# Mutating a minibinder against holo-[acyl-carrier-protein] synthase

The target was holo-[acyl-carrier-protein] synthase, the enzyme that activates acyl carrier protein by attaching a phosphopantetheine arm. The site was a mostly helical surface where nonpolar side chains lay among polar and charged ones.

Target sequence: MAQILGIGTDIVECLRIAQMIERHGELFITRVYTPHEIQYCQSRKAATQHFAGRWAAKEAVLKALGTGWRKGISWRDIEIRNAPGGRPSVALRGGARDVVEQLGITEMHISISHCRSHATAYALAEGPDKGSDDEEDDDELDEL

Starting minibinder, 63 residues: MESLEEQFEKAVEEYRRLTGEEPEKAIRRYRYYKERGFKGLANLLVEGFMYRVKQLEKKKEKQ

Here is the predicted structure of the unmutated complex.
Amino acid sequence: MAQILGIGTDIVECLRIAQMIERHGELFITRVYTPHEIQYCQSRKAATQHFAGRWAAKEAVLKALGTGWRKGISWRDIEIRNAPGGRPSVALRGGARDVVEQLGITEMHISISHCRSHATAYALAEGPDKGSDDEEDDDELDEL
Amino acid sequence: MESLEEQFEKAVEEYRRLTGEEPEKAIRRYRYYKERGFKGLANLLVEGFMYRVKQLEKKKEKQ
């Protein structure tokens, strides 16, 4: 059974994100969001909610890692992506990926929800189960 | 009811009334997003600006 190595959650007011973008403009947007995230969120009818959802998801992922932002992790290292049906997933790069590898995280799962006023997200860091270190040996046995 | 542009223009007029100043950055950013077809960012900027104006109104009411 895969182990749970960390869990994180966050909630943010959508208007807080709107205020940050209004006040700081492209400097804030490009610091926090990747080009793909910006294009996705701005194309949605509820754009503010989607920007807020990604903010909450990045915070939740960071909490699941347990390191805080001070470990050389940038906001853009945590990229939220969507399948055509809208299901979110996360791609980890740079400092975030280094931490994932150091902690033995094999998968990062996310879930995002929002309403008009707030966005929330959950992140679950999955690791190998106790038997995963034996897989090299098990490959030969499985051929039997 | 009101278009996004009408909502923004009302907020700009209220900002001028409360501060005596032109909200130049907000106007320039709104035009930039609107002209490029970034509807979501234009809408988000108007939401953020309207909230900022609302907070300015609240400060004046407490004085």
């Amino acid at each position: 059974m895969a182990q749970i190595l960390g869990i994180g959650t966050d909630i943010v007011e959508c208007l807080r994100i709107a205020q940050m973008i209004e006040r700081h403009g492209e400097l804030f947007i490009t610091r926090v969001y990747t080009p793909h995230e910006i294009q996705y969120c701005q194309s949605r009818k509820a754009a503010t909610q989607h920007f807020a959802g990604r903010w909450a998801a990045k915070e939740a992922v960071l909490k699941a890692l347990g390191t805080g932002w001070r470990k050389g992790i940038s906001w853009r290292d945590i990229e939220i992506r969507n399948a055509p049906g809208g299901r979110p997933s996360v791609a980890l790069r740079g400092g975030a990926r280094d931490v994932v590898e150091q902690l033995g995280i094999t998968e990062m799962h996310i879930s995002i929800s929002h309403c008009r006023s707030h966005a929330t997200a959950y992140a679950l860091a999955e690791g190998p189960d106790k038997g995963s270190d034996d897989e090299e040996d098990d490959d030969e046995l499985d051929e039997l | 009811m009101e278009s996004l542009e009408e909502q923004f223009e009302k907020a700009v007029e209220e900002y001028r009334r409360l501060t005596g100043e032109e909200p130049e950055k907000a106007i320039r950013r709104y035009r930039y997003y609107k002209e490029r077809g970034f509807k979501g960012l234009a809408n988000l900027l108007v939401e953020g600006f309207m909230y900022r104006v609302k907070q300015l109104e609240k400060k004046k009411e407490k004085q």

All structures and effects on binding described here came from computational prediction, not from laboratory measurement.

In the starting model, the binder's third helix lay across target A18, I21, T48 and F51 and also reached target L15, Q19, E22 and Q42. Its second helix met the target around E22, G25 and E26, while the connecting loop rested against target Q42. Each variant was made from, and compared with, the best design so far, called the template.

## 1. F38K

Predicted binding was far weaker with F38K. In the binder's loop, F38 had rested against target Q42, but with lysine the binder could not be placed reliably. A positive charge may have been unwelcome here, although there were no new contacts to confirm it.

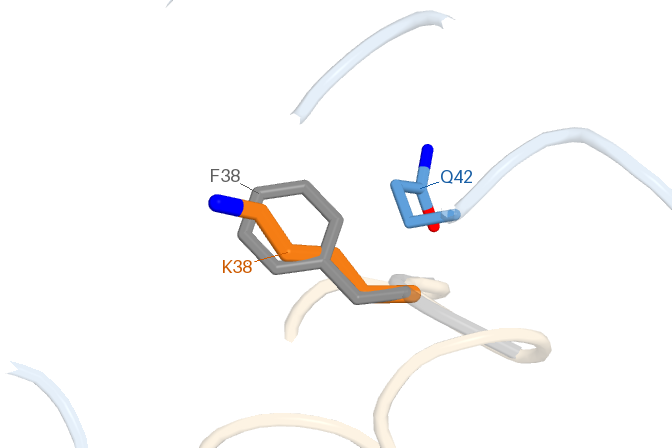
F38K is overlaid on the template's pose near target Q42, with the old side chain gray, the new one orange and the target blue. Dashes in these pictures mark polar contacts in a single prediction; the text goes by what most predictions agree on, which may be fewer bonds.

## 2. R29H

The R29H variant ranked far worse. From helix 2, binder R29 had hydrogen-bonded to the backbone of target E22 and lain against target G25. Histidine left no dependable model of the complex. Its rigid ring may have fitted poorly, so the result did not establish that arginine itself was needed.

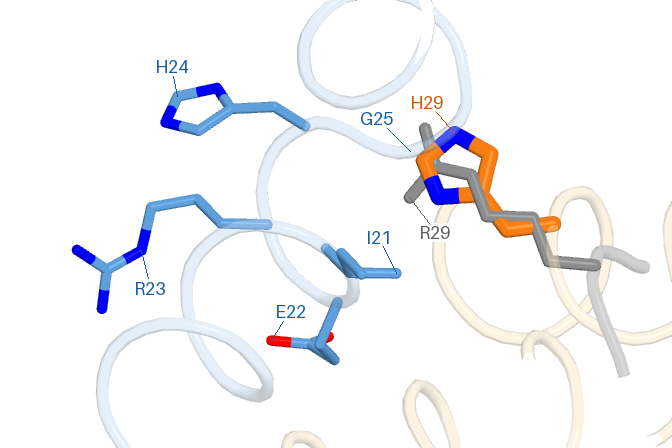
R29H is shown beside target residues I21 to G25.

## 3. L44Q

L44Q was predicted to be severely damaging. Binder L44, on helix 3, had nestled among target A18, I21, T48 and F51, and the variant's position on the target was uncertain. This largely nonpolar patch probably offered a long, polar side chain too little in return for shedding its water.

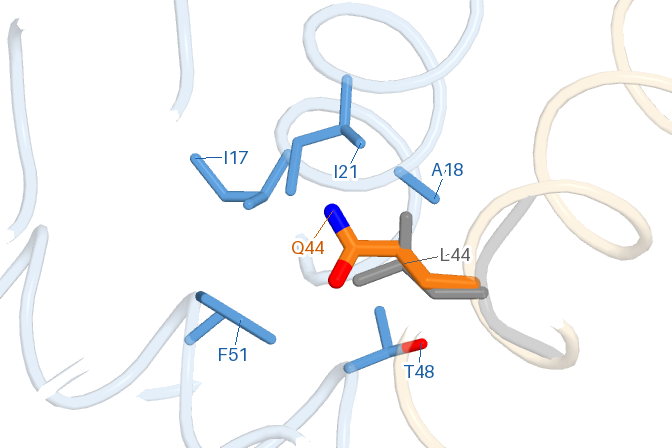
L44Q is overlaid on the template's pose among target I17, A18, I21, T48 and F51.

## 4. F49Q

With F49Q, predicted binding was weaker. The ring of binder F49, on helix 3, had lain against target E22, which glutamine only grazed. Binder L41 shifted from target Q42 to I29, binder L44 shifted from target A18 to A47, and binder Y33 lost its hydrogen bond to target E26. Glutamate has a nonpolar stem beneath its charged tip, and a hydrophobic neighbor probably covered that stem better.

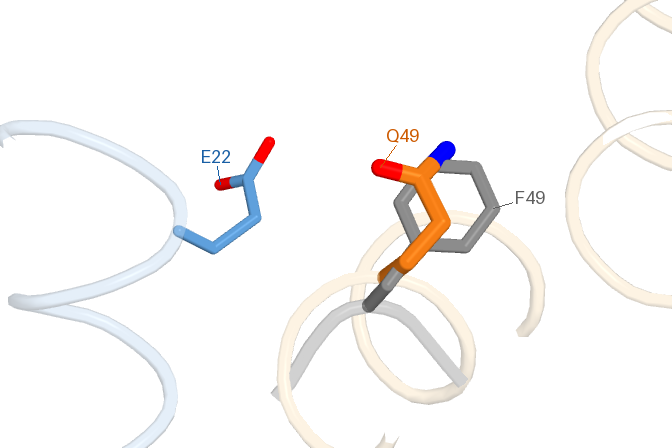
F49Q is shown next to target E22.

## 5. F49Y

F49Y ranked worse than the template. Tyrosine kept phenylalanine's contact with target E22, and binder L44 gained one with target A47, so the contacts did not explain the decline. Taken with F49Q, the result suggested that added polarity was unhelpful at this position.

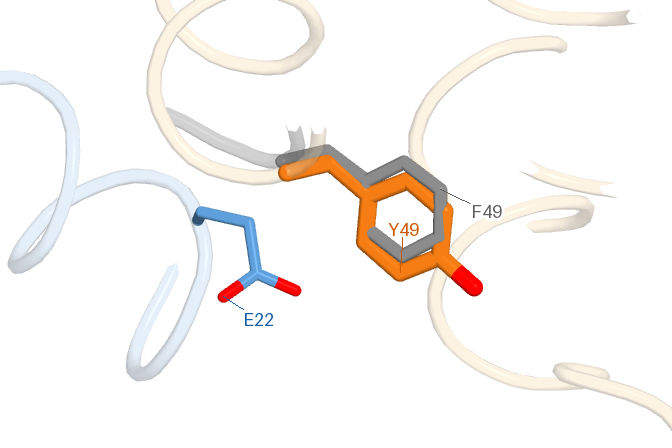
F49Y is shown next to target E22.

## 6. G48D

Predicted binding became much weaker after G48D. On helix 3, binder G48 had only skimmed target A18, Q19 and E22, and aspartate yielded no trustworthy arrangement. Glycine lets helices approach closely, so a side chain here may have crowded the interface while also bringing negative charge near target E22.

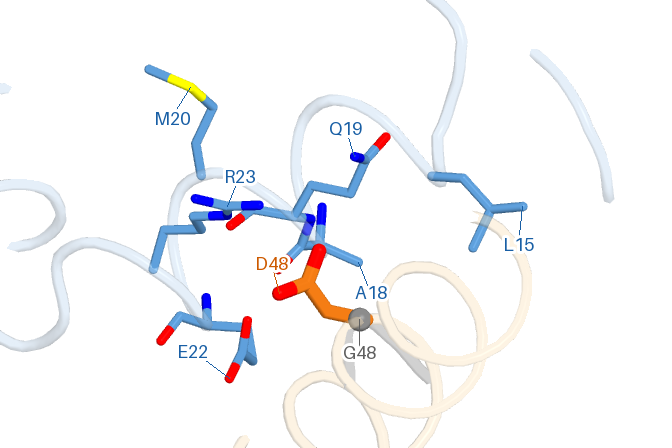
G48D is overlaid on the template's pose near target L15, A18, Q19, M20, E22 and R23.

## 7. L44Y

The L44Y variant ranked far worse. Leucine had fitted against target A18, I21, T48 and F51, whereas tyrosine left the binding mode unresolved. The ring was probably too bulky for that space. Like glutamine, it also reached farther than leucine and ended in a polar group.

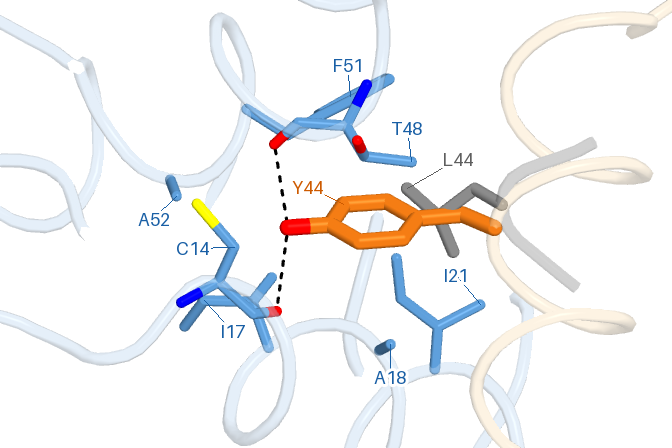
L44Y is shown among target residues including I17, A18, I21, T48 and F51.

## 8. F38Q

F38Q was predicted to be advantageous, and this variant became the template. Glutamine preserved the loop's contact with target Q42. Nearby, the backbone of binder G40 gained a further hydrogen bond to that residue, and binder L44 picked up target A47. An aromatic ring was thus unnecessary at position 38. A neutral amide may have suited this polar spot better than either phenylalanine or charged lysine.

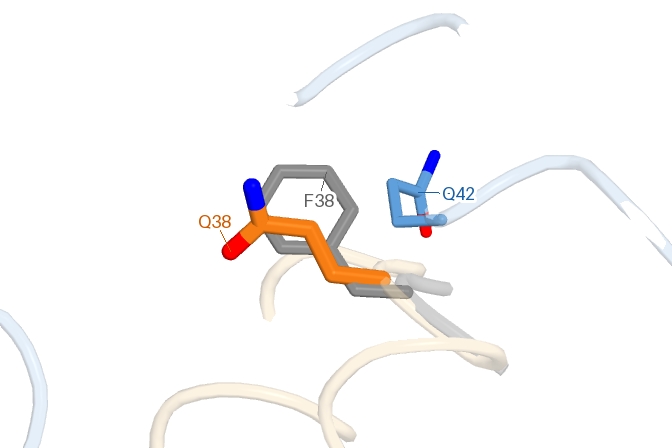
F38Q is shown beside target Q42.

## 9. L44T

With L44T, predicted binding was far stronger, and the mutation joined F38Q in the template. Leucine had been in contact with target I21, A47, T48 and F51. Threonine sat against target A18, I21 and T48 and hydrogen-bonded to both the backbone and the side chain of T48. Binder Y33 lost its packing against target E26, and binder G40 gave up its newly gained bond.

Threonine carries a methyl and a hydroxyl close to the main chain. That compact shape probably let it keep nonpolar contact while finding partners for its polar group, which the longer glutamine and tyrosine apparently could not do.

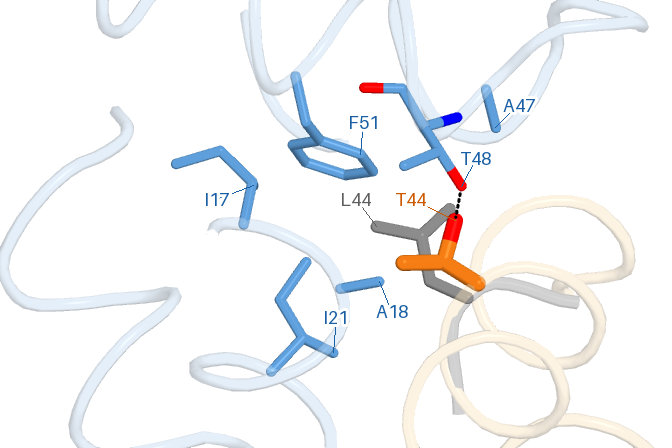
L44T is shown among target I17, A18, I21, A47, T48 and F51.

## 10. R29S

R29S was predicted to be tolerated, but with no gain it was not carried forward. In this template, binder R29 had hydrogen-bonded to the backbones of target E22 and R23 and touched target H24 and G25. Serine made no lasting contact, while binder K25 gained a bond to the backbone of target R23, perhaps compensating. Arginine was dispensable here, which suggested that the R29H result reflected histidine itself or the earlier template.

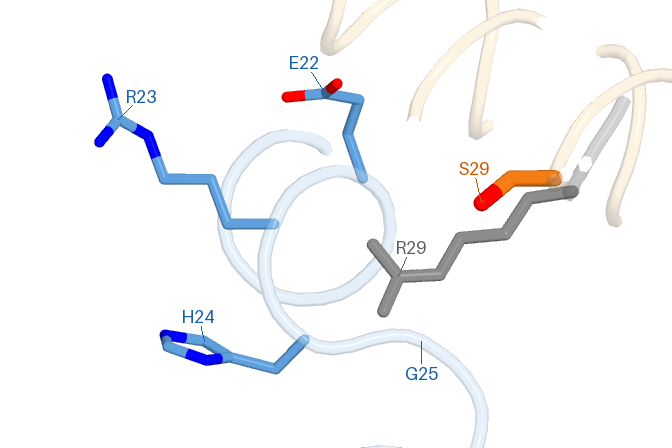
R29S is shown beside target E22, R23, H24 and G25.

## 11. G37N

The G37N variant ranked about level with the template, which was retained. Glycine and asparagine alike only brushed target Q42 from the binder's loop. The position was probably too peripheral for the added amide to find a partner.

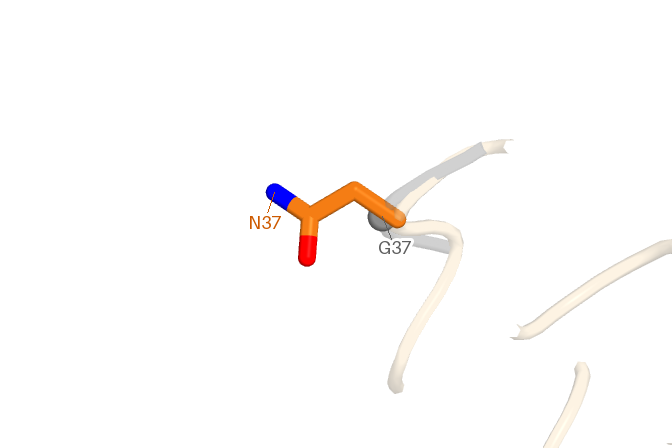
G37N is shown with no target residue near enough to draw.

## 12. F49L

Predicted binding was essentially unchanged by F49L, so the template kept phenylalanine. Leucine lay against target E22 as the ring had. Binder A26 also came into contact with target E22, and binder R52 no longer sat near the like charge of target R23. Although glutamine and tyrosine had been tried on an earlier template, the series suggested that nonpolar character mattered more here than aromaticity.

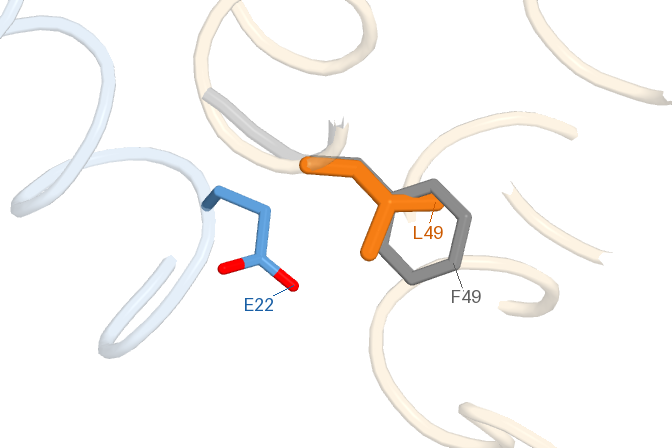
F49L is shown next to target E22.

## 13. L45F

L45F ranked about the same and was not adopted. Both side chains reached target E22 from helix 3. Binder R52 gained packing against that glutamate, but binder R29 lost contact with target H24 and G25, and binder Y33 lost its hydrogen bond to target E26. The larger ring seemed to redistribute contacts without net benefit.

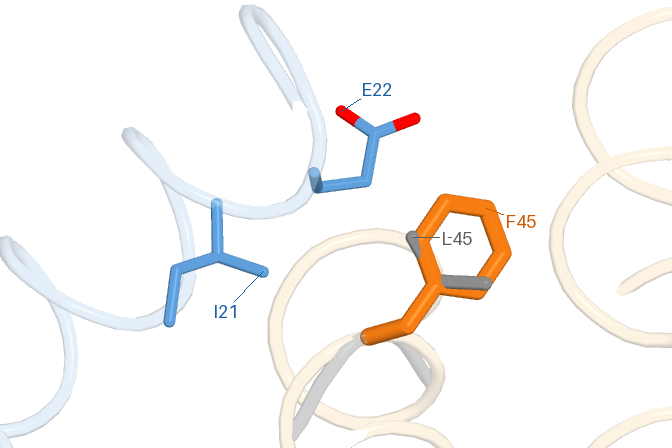
L45F is shown beside target I21 and E22.

## 14. Y51F

The Y51F mutation was predicted to be neutral, leaving the template as it was. On binder helix 3, phenylalanine leaned on target L15 and Q19 just as tyrosine had. The ring therefore appeared to supply the contact, with little help from the hydroxyl.

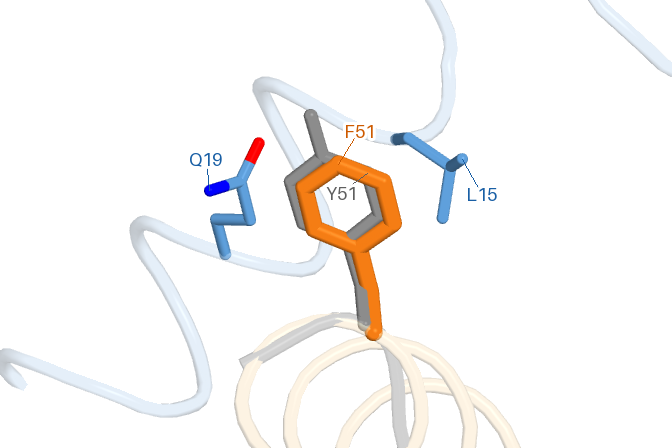
Binder mutation Y51F is shown with target L15 and Q19.

## 15. A26S

A26S left predicted binding about the same and was not kept. On helix 2, alanine had scarcely reached target E22, whereas serine hydrogen-bonded to it. Binder R52 also gained packing against target R23. A new hydrogen bond often just replaces one made with water, which may explain the lack of benefit.

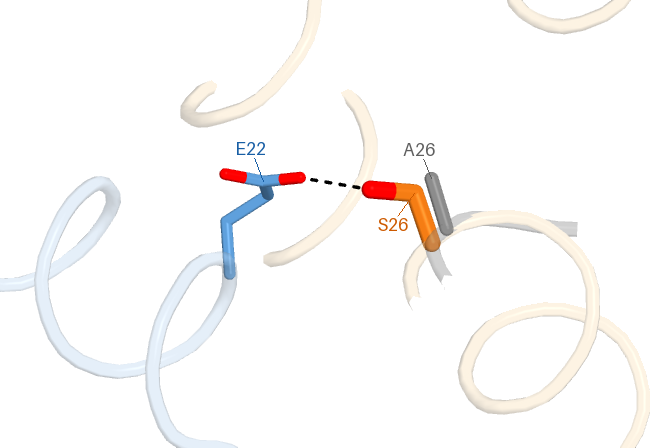
A26S is shown next to target E22.

## 16. K39Y

The K39Y variant ranked alongside the template without replacing it. At the start of binder helix 3, both residues hydrogen-bonded to target Q42 through their backbone. That contact did not involve the side chain, which probably explained why so different a residue was tolerated.

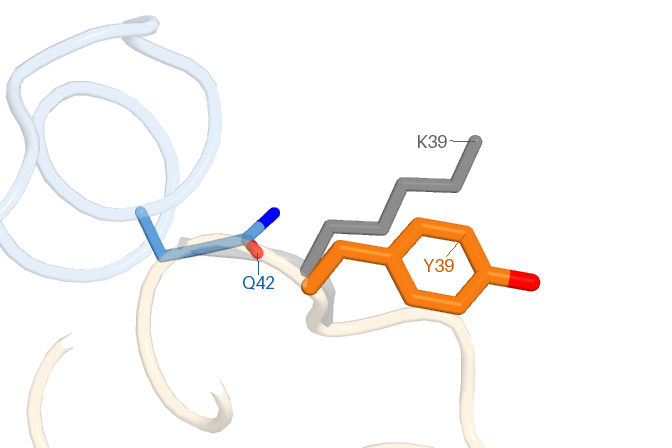
K39Y is shown beside target Q42.

## 17. R52L

R52L was predicted to be highly damaging and was discarded. On helix 3, binder R52 had formed a salt bridge with target E22 while lying close to positively charged target R23. With leucine, no convincing complex emerged. The attraction to the glutamate had probably outweighed any repulsion from the neighboring arginine.

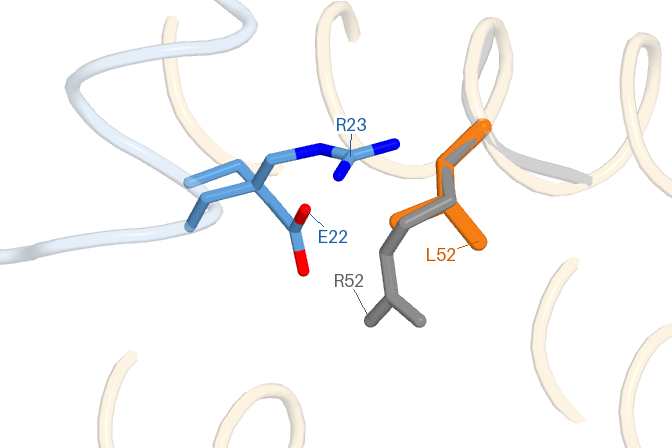
R52L is overlaid on the template's pose beside target E22 and R23.

## 18. G40T

Predicted binding was weaker with G40T, so glycine stayed. Early in helix 3, binder G40 had shared a backbone-to-backbone hydrogen bond with target Q42. Threonine bonded to that residue's backbone and pressed against it, but binder Q38 and K39 lost their own contacts with it. New contacts from binder Y33, Y51 and R52 to target E26, E13 and R23, respectively, did not make up the difference. The branched side chain probably disturbed the close fit around target Q42.

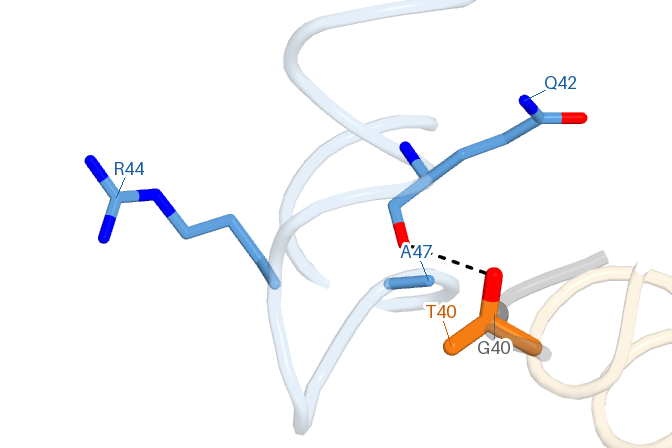
G40T is shown with target Q42, R44 and A47.

## The final design and what the target favored

The best design was variant 9, carrying F38Q and L44T. It ranked far better than the starting design, and its interface was predicted with confidence.

Final sequence: MESLEEQFEKAVEEYRRLTGEEPEKAIRRYRYYKERGQKGLANTLVEGFMYRVKQLEKKKEKQ

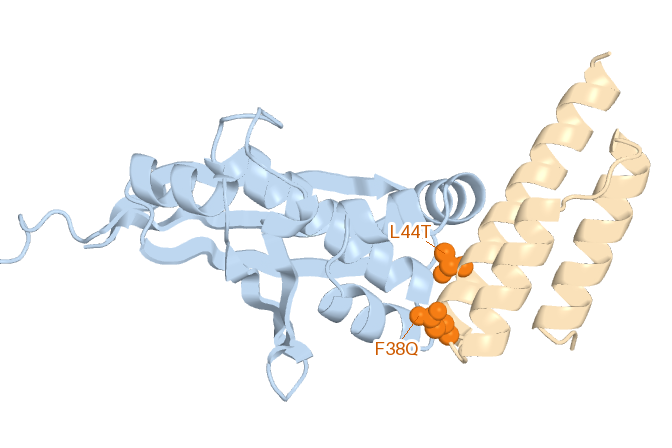
The final complex is shown with the target pale blue, the binder pale orange and the side chains from F38Q and L44T as orange spheres.

The predictions favored an interface carried mainly by binder helix 3. At its center, position 44 did best with compact threonine, which packed against target A18 and I21 while hydrogen-bonding to target T48. Around target E22, they favored a salt-bridging arginine at binder position 52 and a nonpolar phenylalanine or leucine at 49. Around target Q42, they favored neutral glutamine at binder position 38 and glycine at 40. Binder Y33, L41 and E47 also made contacts, but their importance was untested.

Binder positions 26, 37, 39, 45 and 51 each accepted the mutation tried, and position 29 accepted serine, all without predicted gain. The changes to avoid in the binder, according to the predictions, were long or bulky polar side chains at 44, added polarity at 49, lysine at 38, histidine at 29, loss of the salt bridge at 52, and replacement of the closely approaching glycines at 40 and 48 with threonine and aspartate, respectively.